The target was the NIL domain-containing protein from a Chthonomonadaceae bacterium.

Target sequence: MENDLVNGIQTNDTQTLRVQLNYPPDRVYQPILAQLVTDYNLVPNIRRADYDERNGGIIYLELSGEQSDLDRALLFLDAMSIEVNALPQAGENWVI

Starting antibody Fv, numbered sequentially along each chain: VH: EVQLVESGGGLVQPGGSLRLSCAASGFTILKRTIHWVRQAPGKGLEWVGWILAKFGRTDYADSVKGRFTISADTSKNTAYLQMNSLRAEDTAVYYCARLKTDDNYWGQGTLVTVSS VL: DIQMTQSPSSLSASVGDRVTITCRASQDIKDYLAWYQQKPGKAPKLLIYSADSLESGVPSRFSGSGSGTDFTLTISSLQPEDFATYYCQQSFSLPLTFGQGTKVEIK

All structures and binding effects described here were predicted by a model, and none is an experimental finding.

## Mutant 1

Asparagine in place of heavy Lys31, with tryptophan in place of heavy Thr33, was predicted to be highly detrimental to binding. Lys31 had formed a salt bridge with target Glu83, and Thr33 had rested against target Leu75 and Asp78. The mutant could not be placed reliably, perhaps because tryptophan was too bulky.

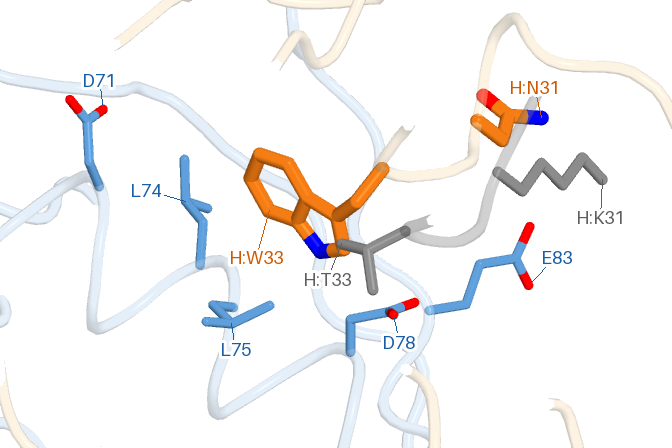
Heavy Trp33 and Asn31 (orange) replace the old side chains (gray) near target Leu75, Asp78 and Glu83 (blue). Each close-up shows one of several predicted models, with close polar atoms joined by dashes; some don't hold up in repeat predictions, and the text doesn't count them.

## Mutant 2

With tyrosine in place of heavy Trp50 and tryptophan in place of light Tyr32, the binder was expected to bind far less tightly. Trp50 had lain against target Asp71, while Tyr32 had hydrogen-bonded to target Gln35 and Asp39. No dependable binding arrangement emerged to show which edit mattered.

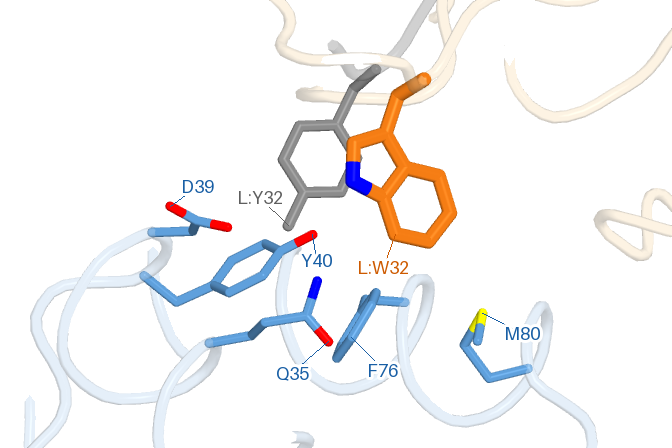
Tryptophan in place of light Tyr32, near target Gln35, Asp39, Tyr40 and Phe76.

## Mutant 3

The mutant with asparagine in place of both heavy Lys31 and heavy Arg32 was predicted to bind about as strongly as the working design. Salt bridges to target Glu83 and Asp78 disappeared, while heavy Lys54 gained a hydrogen bond to the backbone of target Val84. Tolerance of Asn31 pointed to Trp33 as the problem in mutant 1.

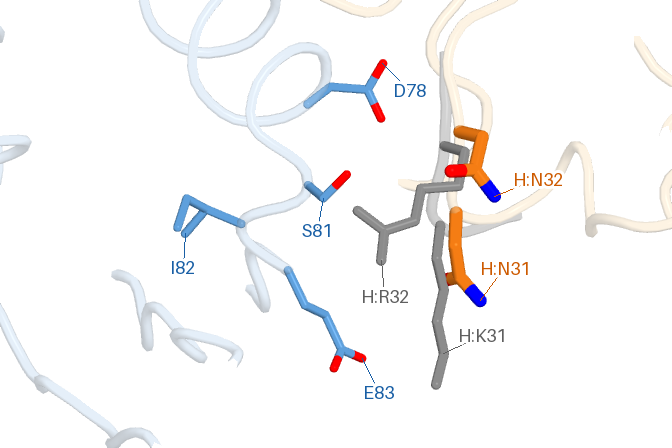
Asparagines in place of heavy Lys31 and Arg32, near target Asp78, Ser81 and Glu83.

## Mutant 4

Glycine in place of both heavy Lys54 and light Tyr32 was predicted to be roughly neutral for binding. Hydrogen bonds to target Asn85, Gln35 and Asp39 vanished, as did salt bridges elsewhere to target Arg27 and Asp39. The contacts did not explain why this cost so little.

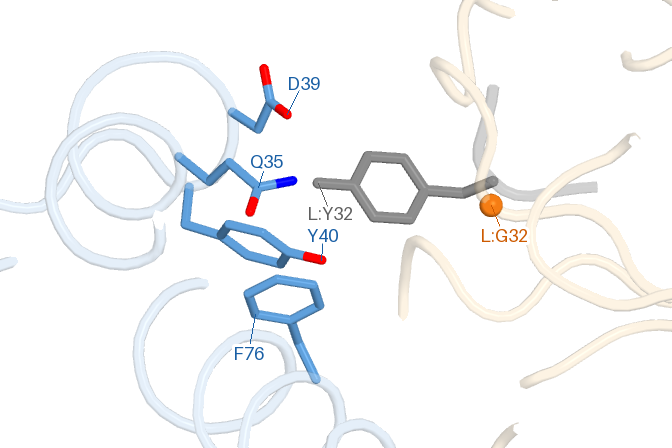
Glycine in place of light Tyr32, near target Gln35, Asp39, Tyr40 and Phe76.

## Mutant 5

With leucine in place of heavy Lys31 and asparagine in place of heavy Phe55, the binder was expected to bind less tightly. Leu31 still touched target Glu83, without the salt bridge. Phe55 had covered target Val19, Val84, Asn85 and Ala86, whereas Asn55 made no lasting contact. A small polar side chain seemed ill suited to this largely hydrophobic strand surface.

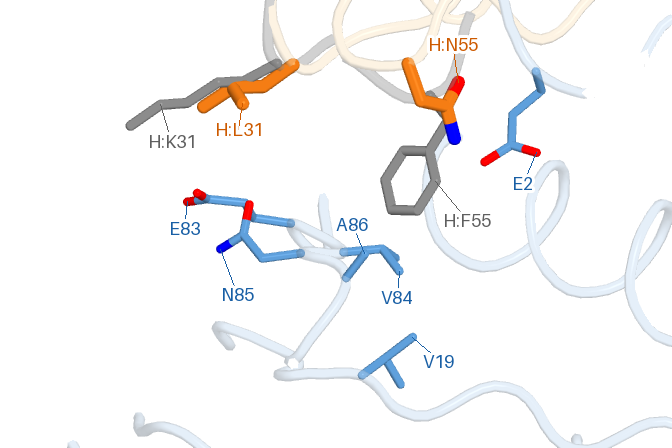
Heavy Asn55 and Leu31 replace phenylalanine and lysine near target Val19, Glu83, Val84 and Ala86.

## Mutant 6

The mutant with histidine in place of heavy Arg32 and glutamine in place of light Phe92 was computed to bind about as strongly. His32 hydrogen-bonded to target Asp78, and Gln92 to the backbone of target Asp39. These bonds may have offset the salt bridges lost by heavy Arg32, heavy Lys31 and light Lys30.

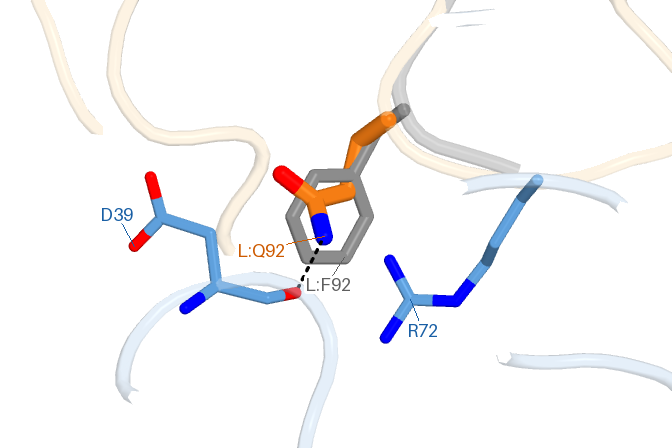
Glutamine in place of light Phe92, near target Asp39 and Arg72.

## Mutant 7

Glycine in place of heavy Leu52, with tyrosine in place of light Ser93, was predicted to be about neutral. Position 52 lost contact with target Leu74, and Tyr93, like serine, only grazed target Arg72. Neither original side chain appeared essential.

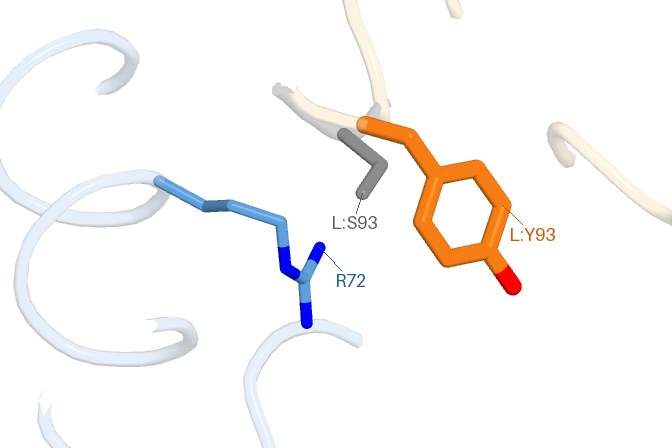
Tyrosine in place of light Ser93, near target Arg72.

## Mutant 8

With glutamine in place of heavy Lys100 and aspartate in place of light Leu94, the binder was expected to bind much less tightly. Gln100 kept the hydrogen bond to target Ser81. Leu94 had sat against target Asp71 and Leu75, but Asp94 hardly reached Leu75, and heavy Arg98 lost its salt bridge to target Asp78. Adding negative charge beside this acidic helix was the likelier cause.

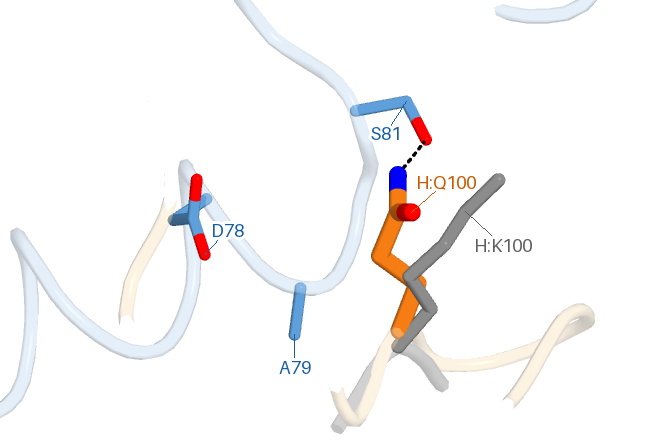
Glutamine in place of heavy Lys100, near target Asp78, Ala79 and Ser81.

## Mutant 9

The mutant with leucine in place of heavy Phe55 and valine in place of heavy Thr101 was modelled as binding about as strongly. Leu55 preserved hydrophobic contact with target Val84 and Ala86. Val101 still touched target Met80 and kept the hydrogen bond to target Ala79, which needed only backbone atoms.

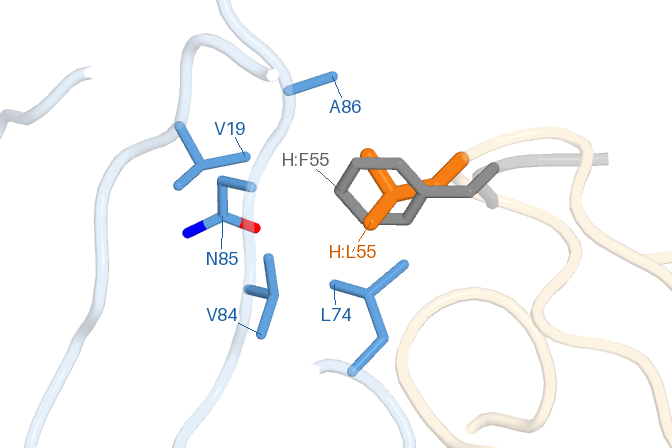
Leucine in place of heavy Phe55, near target Leu74, Val84 and Ala86.

## Mutant 10

Arginine in place of heavy Trp50, with threonine in place of heavy Leu52, was predicted to be severely detrimental. The original residues had met target Asp71 and Leu74, and the new complex could not be modelled with confidence. Since position 52 had tolerated glycine, suspicion fell on losing Trp50, as also happened in mutant 2.

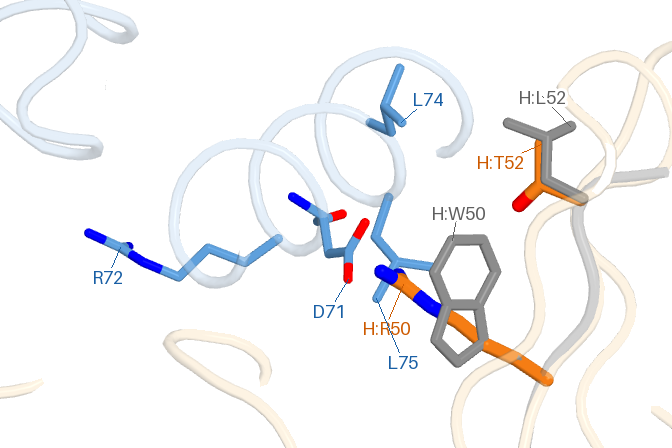
Heavy Arg50 and Thr52 replace tryptophan and leucine, overlaid on the earlier pose near target Asp71 and Leu74.

## Mutant 11

With valine in place of both heavy Thr33 and light Ile29, the binder was expected to bind more tightly. Val33 stayed against target Leu75 and Asp78 and kept its backbone hydrogen bond to Asp78, although threonine's hydroxyl bond and the heavy Arg32 salt bridge were lost. Light position 29 remained off the interface. Valine, shaped like threonine but nonpolar, may have suited Leu75 better, though the contacts did not clearly explain the gain. Both edits entered the working design.

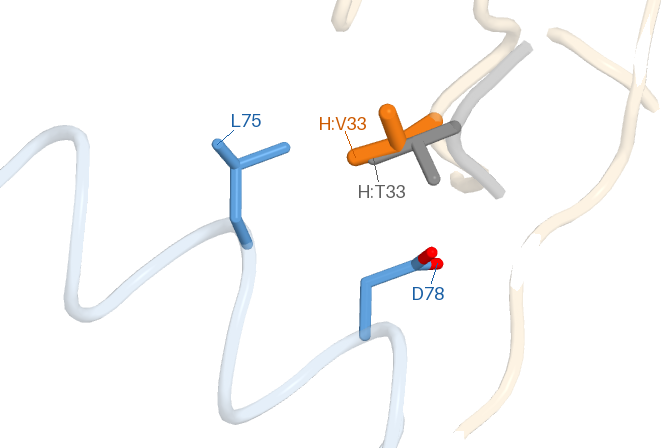
Valine in place of heavy Thr33, near target Leu75 and Asp78.

## Mutant 12

The mutant with tyrosine in place of heavy Leu52 and lysine in place of heavy Phe55 was predicted to bind less strongly than the new working design. Tyr52 only brushed target Leu74 and Val84. Lys55 hydrogen-bonded to the Val84 backbone but gave up target Val19, Leu74 and Ala86, again suggesting that this patch preferred a hydrophobic partner.

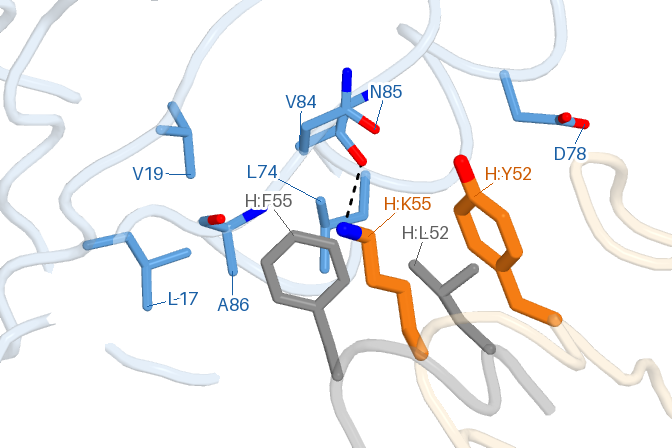
Heavy Lys55 and Tyr52 replace phenylalanine and leucine near target Val19, Leu74, Val84 and Ala86.

## Mutant 13

Glutamate in place of heavy Asp102, with isoleucine in place of light Leu94, was predicted to be beneficial for binding. Glu102 retained the salt bridge to target Arg27, though it approached the like-charged target Asp26. In the working design Leu94 had touched only target Asp71, while Ile94 also reached Arg72 and Leu75. Fuller coverage of that helix may have helped, but the edits were not tested separately. Both were carried forward.

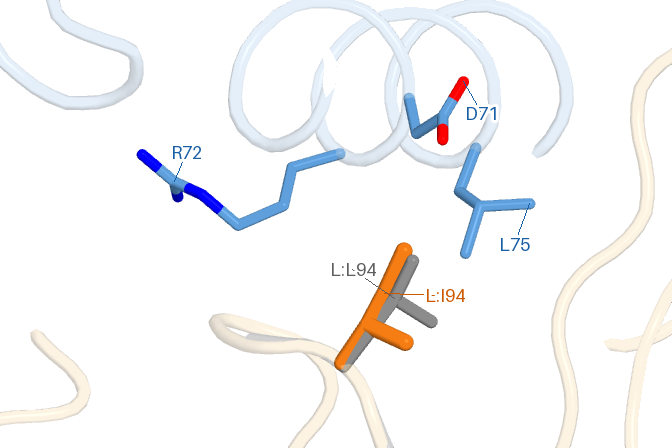
Isoleucine in place of light Leu94, near target Asp71, Arg72 and Leu75.

## Mutant 14

With methionine in place of heavy Phe55 and tyrosine in place of light Leu96, the binder was expected to bind about as tightly as the updated working design. Met55 lost target Val19 but held Leu17, Val84 and Ala86, apparently an adequate hydrophobic substitute. Tyr96 newly reached target Leu75.

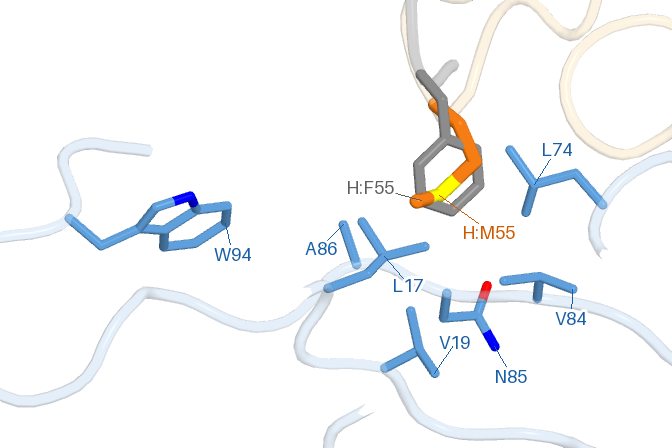
Methionine in place of heavy Phe55, near target Leu17, Val19, Val84 and Ala86.

## Mutant 15

The mutant with aspartate in place of light Ser93 and tyrosine in place of light Leu96 was computed to bind about as strongly. Asp93 merely skimmed target Arg72, forming no salt bridge. Tyr96 again met target Leu75, a gain perhaps balanced by reduced contact of heavy Lys100 and Thr101 with target Ala79.

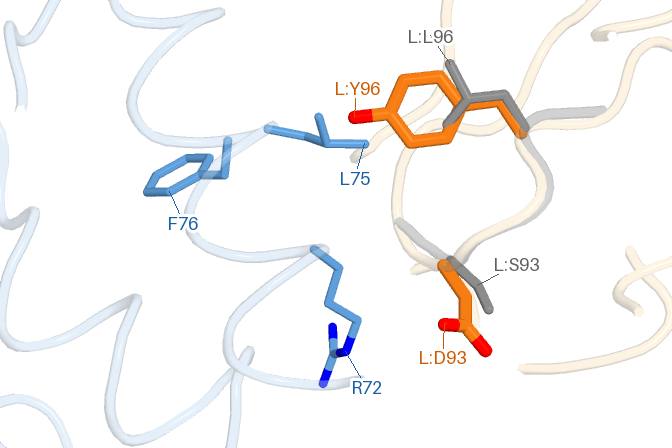
Light Tyr96 and Asp93 replace leucine and serine near target Arg72, Leu75 and Phe76.

## Mutant 16

Applied to the current working design, leucine in place of heavy Phe55 and valine in place of heavy Thr101 were again predicted to be about neutral. Leu55 kept target Val84 and Ala86 but lost Leu17 and Val19. Val101 traded a side-chain hydrogen bond to target Ala79 for nonpolar contact. New contacts from heavy Trp50 and Lys54 may have compensated.

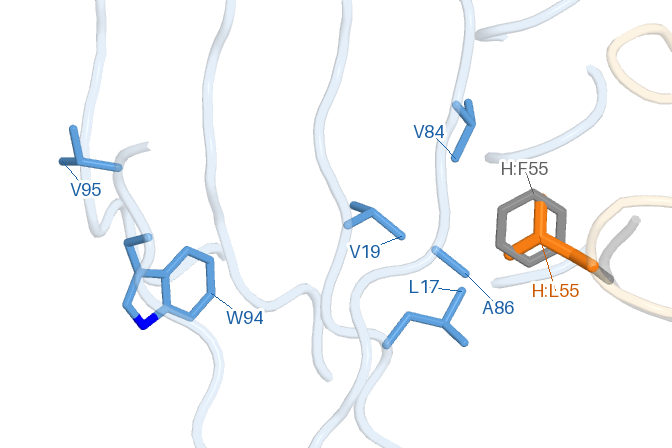
Leucine in place of heavy Phe55, near target Leu17, Val19, Val84 and Ala86.

## What the predictions favored

The best design was mutant 13, carrying heavy Val33 and Glu102 with light Val29 and Ile94, and it was predicted to bind better than the start.

Final sequence: VH: EVQLVESGGGLVQPGGSLRLSCAASGFTILKRVIHWVRQAPGKGLEWVGWILAKFGRTDYADSVKGRFTISADTSKNTAYLQMNSLRAEDTAVYYCARLKTEDNYWGQGTLVTVSS VL: DIQMTQSPSSLSASVGDRVTITCRASQDVKDYLAWYQQKPGKAPKLLIYSADSLESGVPSRFSGSGSGTDFTLTISSLQPEDFATYYCQQSFSIPLTFGQGTKVEIK

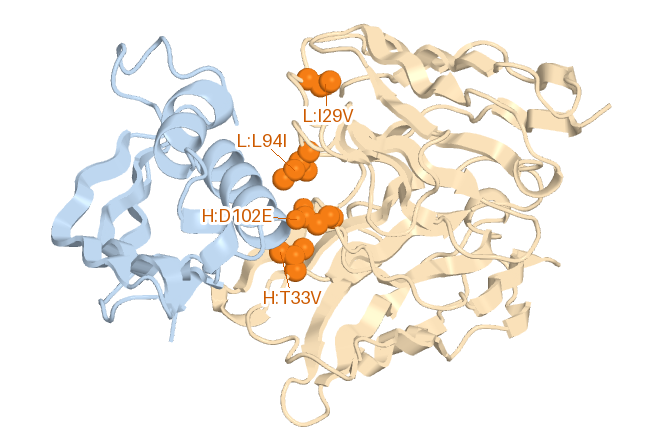
The final complex, with the target pale blue, the binder pale orange and side chains changed from the start as orange spheres.

The predictions favored a close, largely nonpolar fit along the target helix from Asp71 to Met80: compact valine at heavy 33, tryptophan at heavy 50 and isoleucine at light 94. On the neighboring strands they favored a hydrophobic residue at heavy 55, whether phenylalanine, leucine or methionine. Around this core, the best design paired heavy Arg98 with target Asp78 and heavy Glu102 with target Arg27, while the backbone of heavy 101 bonded to target Ala79.

Heavy 31, 32, 52 and 54 and light 32, 92, 93 and 96 each tolerated some change. Because edits always came in pairs, these assignments remained inferences, but the predictions argued against bulk at heavy 33, replacing heavy Trp50, a polar or charged residue at heavy 55, and an acidic residue at light 94.